User: The target is the choice-of-anchor D domain-containing protein from Caldicellulosiruptor morganii.

Target sequence: MKSFRHNQHKQKNVNFGTVSIGNTYKKTITISNSGSANLKISAATIGGTDTDEFSFEANKVINKILKPKEKISFNVILKPKTRGTKSAYITITSNDINKKSKITLSAKVK

Starting antibody Fv, numbered sequentially along each chain: VH: DVKLVESGGGLVKLGGSLKLSCAASGFIYVYNYMSWVRQTPEKRLELVAVINIALDEIYYPDTVKGRFTISRDNAQNTLYLQMSSLKSEDTALYYCARIPPGGGQKGNYWGQGTTLTVSS VL: DVVMTQTPLSLPVSLGDQASISCRSSQSLLHSGGNTYVHWYLQKPGQSPKLLIYKVSLRASGVPDRFSGSGSGTDFTLKISRVEAEDLGVYFCSQALYYPQTFGGGTKLEIK

A model of the two together, with the target as the first chain:
Amino acid sequence: MKSFRHNQHKQKNVNFGTVSIGNTYKKTITISNSGSANLKISAATIGGTDTDEFSFEANKVINKILKPKEKISFNVILKPKTRGTKSAYITITSNDINKKSKITLSAKVK
Amino acid sequence: DVKLVESGGGLVKLGGSLKLSCAASGFIYVYNYMSWVRQTPEKRLELVAVINIALDEIYYPDTVKGRFTISRDNAQNTLYLQMSSLKSEDTALYYCARIPPGGGQKGNYWGQGTTLTVSS
Amino acid sequence: DVVMTQTPLSLPVSLGDQASISCRSSQSLLHSGGNTYVHWYLQKPGQSPKLLIYKVSLRASGVPDRFSGSGSGTDFTLKISRVEAEDLGVYFCSQALYYPQTFGGGTKLEIK
């Protein structure tokens, strides 16, 4: 049996652009199953050097099972704390053929 | 609340082996860096192992590389440190910790430590 | 490895005094993105280290504003504007830009 499960985060890079301290910014990520079997998401984590300034709705992602054609969405939140270029990444672990998918998060805080 | 509890410390002869455990509870699944940090009798803090379980990446400083192995049991939410070829300089209080690579506030948690004493 | 050198090793004070602790790195800790990953921990007697200041100058949750951090490049300072009994213990600086993350040798803040 050949099974194609696609973590279809077409936004492999989520760039908040130029932002300011004192505000909160949000972007939505959609994961879809374009494959023929169930997509099981076993983990979703945030890493990188600026993880204290980013967060995401992990409870909407972890342990979710998507049937073929199903989609889920979750928010990534940036609350800038210091000036400079910010980077982090969300790693999605699933039963997809690419078992670990990385979504890069970036911003420039002035 | 995140809580980290280390166990498995004790007295071991030179060249011996010991496995430390760290039970995690109240775990926030969004942070996946786990570390072992030791505090020597002189009170110096030294990183001895880091695992990023999301990327299957592990780091050891040269002082323990080849002798120490960090591992994790996700089902039991437990972190391990297997130590072998123990030397007197390995005598220390060993902390289990969650320390992000940038060292920021989120995910920075330390246990109470477990003591390893290496005797000659 | 990046060496973090703390001074003084022991800092006797009277309650209410101002205290200042210095930390110097063996190489510049400026990151090209403008961030500096230098942190301060306080280890109270019988406890594990707890994060006090991160990214040079940001106070961790619950840390009073009498604590302040400053510095850039290789030279970093933690100041306590008015020492209270709960501030006593050992202070550690650390850098988290280069692996392995490294710590200063500690500064014991104690009553004269």
């Amino acid at each position: 049996m050949k099974s194609f499960r696609h973590n279809q985060h077409k936004q492999k890079n989520v760039n908040f652009g130029t932002v300011s301290i004192g505000n909160t910014y949000k972007k939505t990520i959609t994961i879809s199953n374009s494959g023929s079997a169930n997509l099981k998401i076993s983990a979703a984590t945030i890493g990188g050097t600026d993880t204290d300034e980013f967060s995401f709705e992990a409870n909407k992602v972890i342990n979710k099972i998507l049937k073929p054609k199903e989609k889920i969405s979750f928010n990534v939140i940036l609350k800038p704390k210091t000036r400079g270029t910010k980077s982090a990444y969300i790693t999605i672990t699933s039963n997809d053929i690419n078992k670990k998918s990385k979504i890069t998060l970036s911003a420039k805080v002035k | 609340d995140v809580k980290l509890v280390e166990s498995g410390g004790g007295l071991v002869k030179l060249g011996g082996s010991l496995k430390l455990s760290c039970a995690a509870s109240g775990f926030i699944y969004v942070y996946n860096y786990m570390s072992w940090v030791r505090q020597t009798p002189e009170k110096r803090l030294e990183l001895v192992a880091v695992i990023n379980i999301a990327l299957d990446e592990i780091y050891y400083p040269d002082t323990v590389k080849g002798r120490f192995t960090i591992s994790r049991d996700n089902a039991q939410n437990t972190l391990y440190l297997q130590m072998s070829s123990l030397k007197s300089e390995d005598t220390a209080l060993y902390y289990c910790a969650r320390i992000p690579p940038g060292g920021g506030q989120k995910g920075n948690y330390w246990g109470q430590g477990t003591t390893l004493t290496v005797s000659s | 490895d990046v060496v973090m050198t703390q001074t003084p090793l022991s800092l006797p004070v009277s309650l209410g005094d101002q205290a200042s602790i210095s930390c110097r790195s063996s190489q510049s800790l400026l990151h090209s993105g403008g961030n500096t990953y230098v942190h301060w921990y306080l280890q109270k007697p019988g406890q594990s280290p707890k994060l006090l200041i991160y990214k040079v100058s940001l106070r961790a949750s619950g840390v009073p504003d009498r604590f302040s951090g400053s510095g850039s490049g290789t030279d970093f300072t933690l100041k306590i504007s008015r020492v209270e009994a709960e501030d006593l213990g050992v202070y550690f600086c650390s850098q988290a830009l280069y692996y392995p993350q490294t710590f200063g040798g500690g500064t014991k803040l104690e009553i004269k």

All structures and outcomes here are computed predictions, with no binding measurements behind them.

What happens with VH N32P/M34L?

Advisor: VH N32, in CDR-H1, rests against target T45 and hydrogen-bonds to it, while M34 has no lasting contact. Predicted binding is much stronger, and this becomes the best design so far. P32 gives up the hydrogen bond but lies along the target strand at T45, I46 and G47; L34 stays off the target. Proline may stiffen the loop in a shape that suits the strand, though the two replacements share the credit.

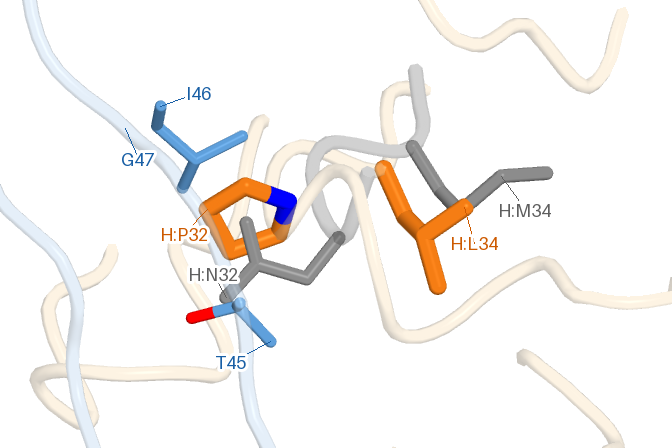
VH N32P/M34L near target T45, I46 and G47, with old side chains gray, new ones orange and target residues blue. In every panel, a dashed line is a polar contact in that particular model; the description keeps to bonds found in a majority of the models.

User: What does VH Q105E do on top of that?

Advisor: Q105, in CDR-H3, makes no steady contact with the target. The replacement is predicted to improve binding and is carried forward. E105 makes none either, so any benefit is probably indirect, perhaps through charge or loop shape.

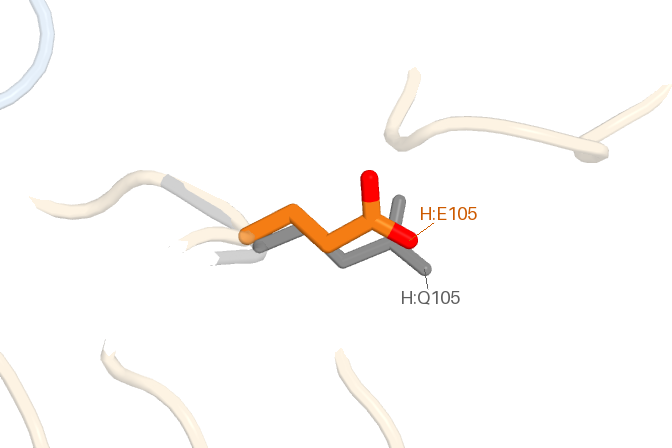
VH Q105E, with no target residue close enough to draw.

User: How about VH P101Q with VL L58P?

Advisor: VH P101 in CDR-H3 grazes target G48, and VL L58 in CDR-L2 leans on target T82. This design ranks far lower and is dropped. The model cannot place it reliably, so its contacts are unknown. Removing a proline from one loop and adding one to another could distort either.

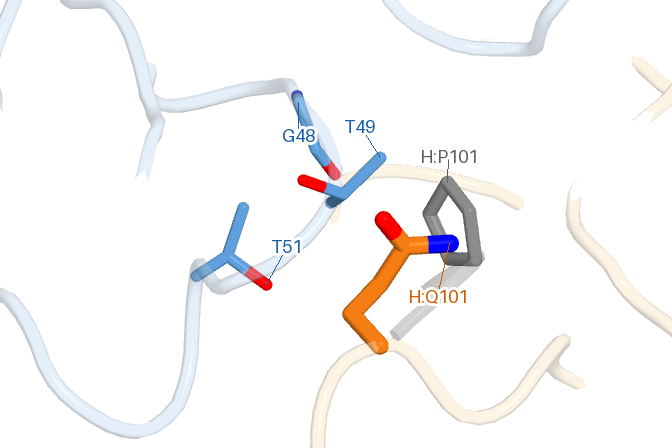
VH P101Q near target G48, T49 and T51.

User: And VH A54I with VL L58W?

Advisor: VH A54, in CDR-H2, sits against target T91 and hydrogen-bonds through its backbone to target K100; VL L58 touches T82. The pair is predicted to be very damaging and is not kept. No dependable binding arrangement emerges. Both side chains grow, so crowding is plausible, but either could be responsible.

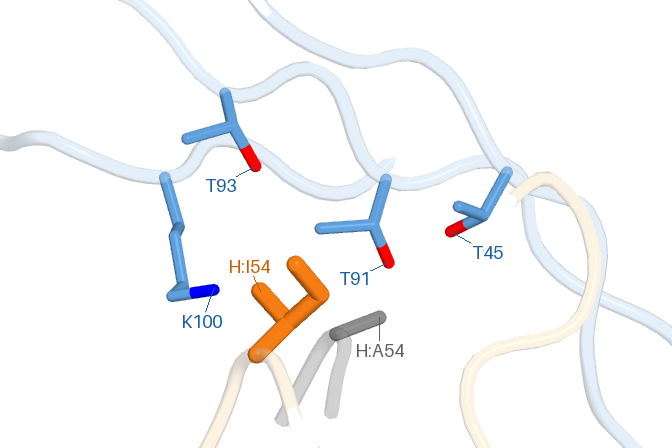
VH A54I laid onto the earlier design's pose, near target T45, T91, T93 and K100.

User: What comes of VH Y31K/G103Y?

Advisor: Y31 in CDR-H1 lies against target I46 and T51, and G103 in CDR-H3 brushes target D52. Predicted binding is much weaker, so the best design so far stands. The placement is too uncertain to read contacts from. Lysine lacks the ring that covers I46, and tyrosine may not fit in glycine's space; the two effects cannot be separated here.

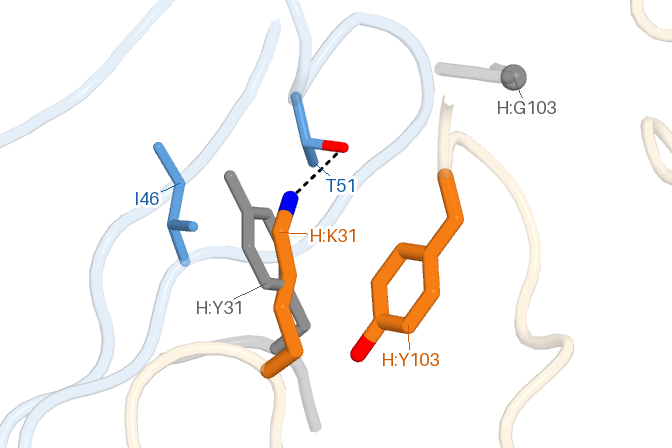
VH Y31K/G103Y near target I46 and T51.

User: What about VL Y99L?

Advisor: Y99, in CDR-L3, has no persistent target contact. The replacement is predicted to be tolerated, with about the same rank, and is not adopted. L99 also stays clear of the target, which suggests the ring is dispensable.

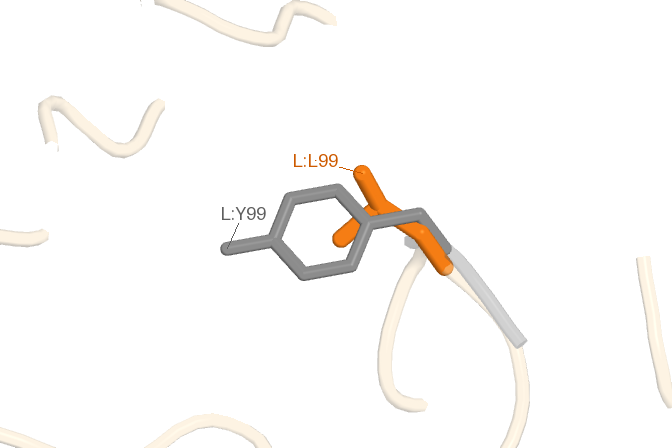
VL Y99L, with no target residue within drawing range.

User: How does VH G102T/G103Y fare?

Advisor: G102 forms a backbone-to-backbone hydrogen bond with target T49, and G103 lightly touches D52. The pair is predicted to impair binding severely and is discarded. The model finds no convincing way to seat it. These glycines probably let CDR-H3 bend close to the target. Both designs containing G103Y fare poorly, but neither tests it alone.

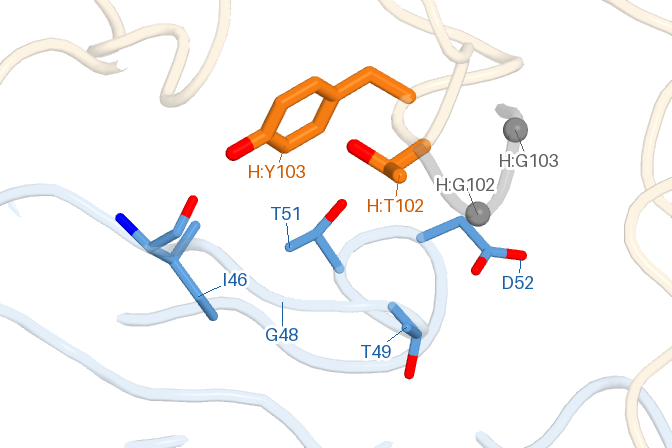
VH G102T/G103Y laid onto the earlier design's pose, near target I46, G48, T49, T51 and D52.

User: What is the effect of VH G104A with VL Y54F?

Advisor: VH G104 skims target D52. VL Y54, a framework residue, rests on D52 and hydrogen-bonds to target K81. The design ranks far lower and is set aside. A104 presses more closely on D52, while F54, lacking the hydroxyl, loses the hydrogen bond and only grazes D52 and K81. In VH, V30, Y31 and P32 also lose contact with target F56, I46 and G47, respectively. The missing hydroxyl or the added methyl may shift how the antibody sits.

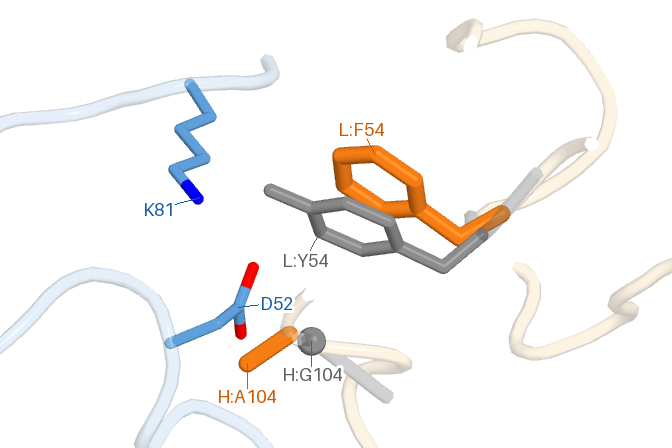
VH G104A and VL Y54F near target D52 and K81.

User: And VH P100Y/E105G?

Advisor: In CDR-H3, P100 just reaches target T51, and E105 has no steady contact. Predicted binding is weaker, so neither replacement is kept. Y100 makes fuller contact with T51, and G105 stays off the target. That contact may not make up for a looser loop or for losing the glutamate that helped earlier.

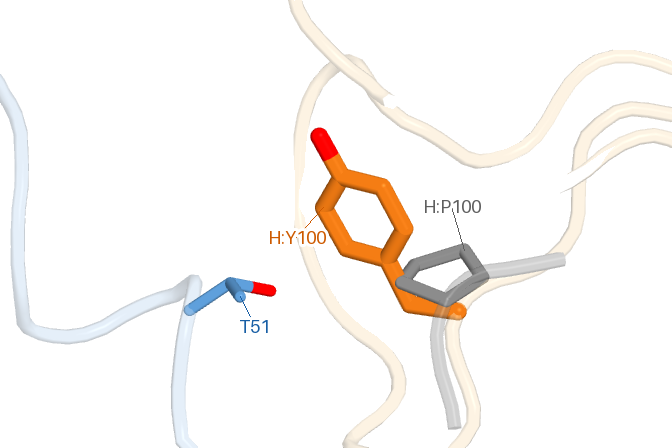
VH P100Y near target T51.

User: What does VH Y31I do?

Advisor: Y31 is the tyrosine against target I46 and T51. This replacement alone is predicted to be highly damaging and is rejected. The complex has no trustworthy placement. Isoleucine is hydrophobic, so that property seems insufficient. Together with the design containing Y31K, this suggests the site needs tyrosine's broad ring or its hydroxyl.

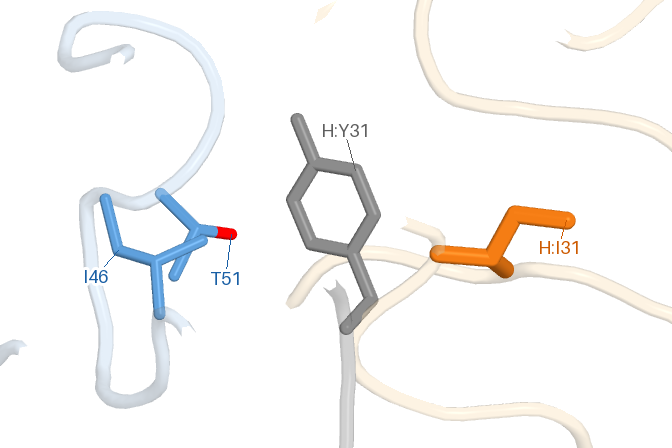
VH Y31I near target I46 and T51.

User: How about VL Y99L/Q101R?

Advisor: Neither CDR-L3 residue is in steady contact with the target. The pair is predicted to be advantageous and gives the best design so far. L99 and R101 remain off the target, but VH A54 gains contact with target T45. Meanwhile VH P32 leaves G47, and the hydrogen bonds from the VH I53 backbone to K100 and from VL N35 to T82 disappear. Since Y99L alone changes little, Q101R probably supplies the gain, by itself or with L99. The contacts do not explain how.

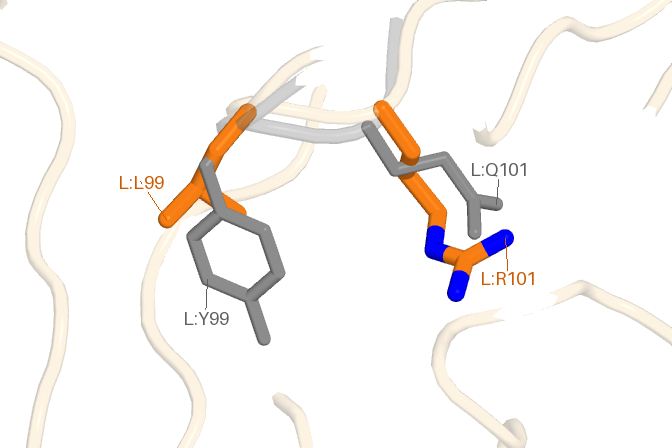
VL Y99L/Q101R, with no target residue near enough to show.

User: What happens with VH G104P?

Advisor: G104 has only a glancing contact with target D52. Predicted binding is far weaker, and the glycine stays. P104 sits against D52, but VH K106 loses that residue, VL Y37 no longer rests on target D50, and VL K55 leaves T82. A regained VH P32 contact with G47 and a salt bridge from VH D56 to K100 do not compensate. Alanine, in its paired design, also approaches D52 without benefit, so this position may need glycine's small size and flexibility.

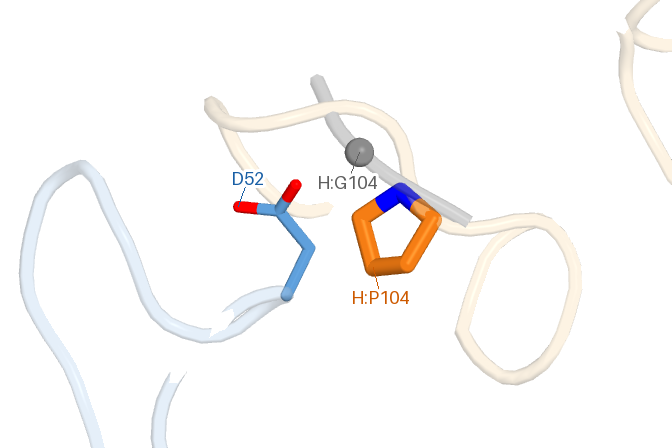
VH G104P near target D52.

User: And VH Y33G with VL G34D?

Advisor: VH Y33 covers target G47 and hydrogen-bonds to the G48 backbone and to target Y89. VL G34, in CDR-L1, grazes target R83. This design ranks much lower and is not retained. VH G33 has no lasting contact, while VL D34 touches G84. Elsewhere in VH, P32 regains G47, and I53 and D56 engage K100, but Y31, A54 and K106 lose I46, T45 and D52. Removing the tyrosine is a likely cost, though the aspartate may contribute.

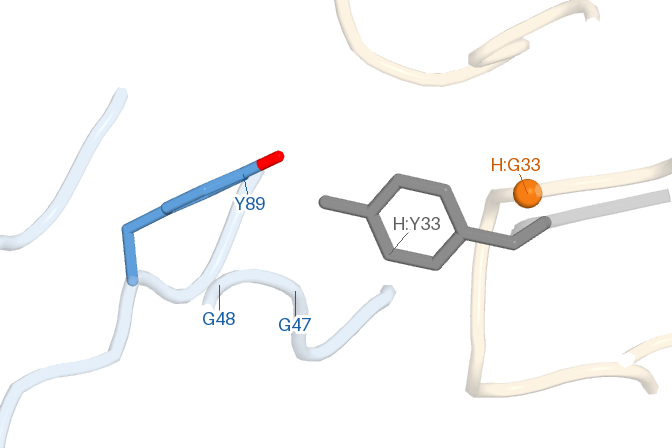
VH Y33G near target G47, G48 and Y89.

User: What about VL G34R?

Advisor: G34 lies at the edge of target R83. The replacement is predicted to impair binding greatly and is left out. R34 finds no steady partner. VL N35 trades its hydrogen bond with the target T85 backbone for one with T82, VL Y37 stops resting on D50, and VH A54 leaves T45, although VH P32 and I53 recover G47 and K100. Designs with either charge here fare poorly, so the loop's need for glycine is a likelier explanation than charge alone.

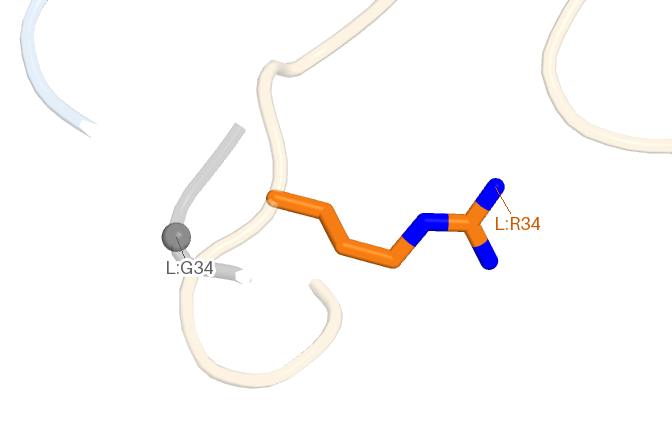
VL G34R, with no target residue close enough to appear.

User: How does VH K106S with VL Y37H turn out?

Advisor: VH K106 lies against target D52. VL Y37, in CDR-L1, contacts target T49 and D50 and hydrogen-bonds to D50. Much weaker binding is predicted, so the best design so far is unchanged. S106 loses D52, and H37 only skims T49 and D50, without the hydrogen bond. VH D56 and VL N35 gain bonds to K100 and T82, but the shorter side chains probably cover this acidic stretch too poorly. Their separate costs are unknown.

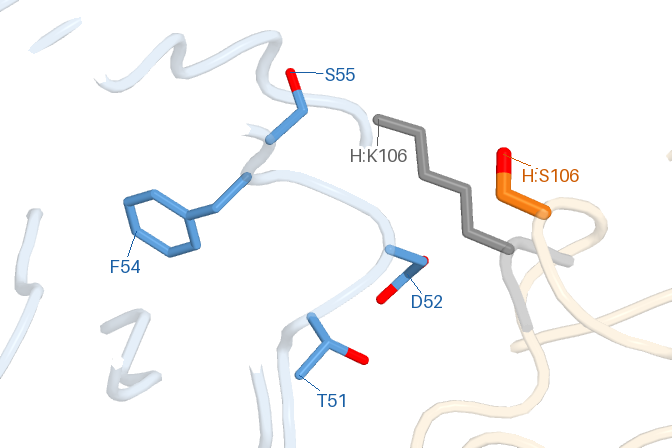
VH K106S near target T51, D52, F54 and S55.

User: And VL Y98E?

Advisor: Y98, in CDR-L3, does not steadily touch the target. Predicted binding is essentially unchanged, and the replacement is not carried forward. E98 makes no lasting contact either, which probably explains the tolerance.

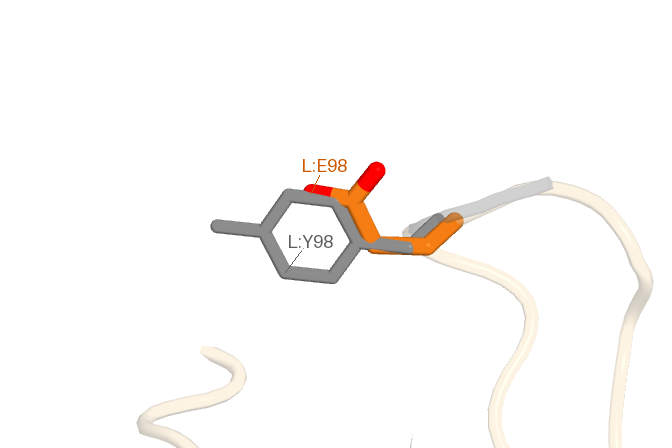
VL Y98E, with no target residue close enough to include.

User: Which design is best overall, and what does this target want from a binder?

Advisor: The best carries VH N32P/M34L/Q105E and VL Y99L/Q101R. It ranks far higher than the start, with a confidently modelled interface.

Final sequence: VH: DVKLVESGGGLVKLGGSLKLSCAASGFIYVYPYLSWVRQTPEKRLELVAVINIALDEIYYPDTVKGRFTISRDNAQNTLYLQMSSLKSEDTALYYCARIPPGGGEKGNYWGQGTTLTVSS VL: DVVMTQTPLSLPVSLGDQASISCRSSQSLLHSGGNTYVHWYLQKPGQSPKLLIYKVSLRASGVPDRFSGSGSGTDFTLKISRVEAEDLGVYFCSQALYLPRTFGGGTKLEIK

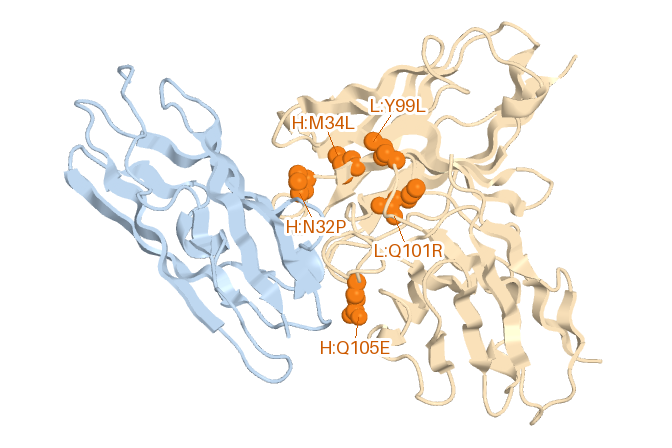
The whole final complex, with the target pale blue, the binder pale orange and side chains that differ from the start as orange spheres.

The predictions favor a close fit along the target's T45–G47 strand: a backbone hydrogen bond from VH V30, tyrosines at VH 31 and 33, and proline at VH 32, introduced together with L34. VH N52, L55 and a small A54 extend the interface across target Y89, T91 and K100.

Around target G48–E53, they favor a compact CDR-H3, with prolines at VH 100 and 101 and glycines at 102–104. Longer side chains meet the acidic residues: VH K106 at D52, VL Y37 at D50 and VL K55 at E53. Along target K81–K86, the favored design keeps the hydroxyl of VL Y54, the leucine at VL 58, and VL G34 between the hydrogen-bonding G33 and N35. Away from direct contact, VH E105 and VL R101, the latter alongside L99, appear helpful, while VL 98 and 99 tolerate change.

The predictions argue against replacing the contacting tyrosines, adding bulk at the loop glycines, or gaining a local contact at the expense of the wider fit. The clearest evidence is at VH Y31, VH G104 and VL G34, each replaced alone; most other preferences rest on paired replacements or on modelled contacts.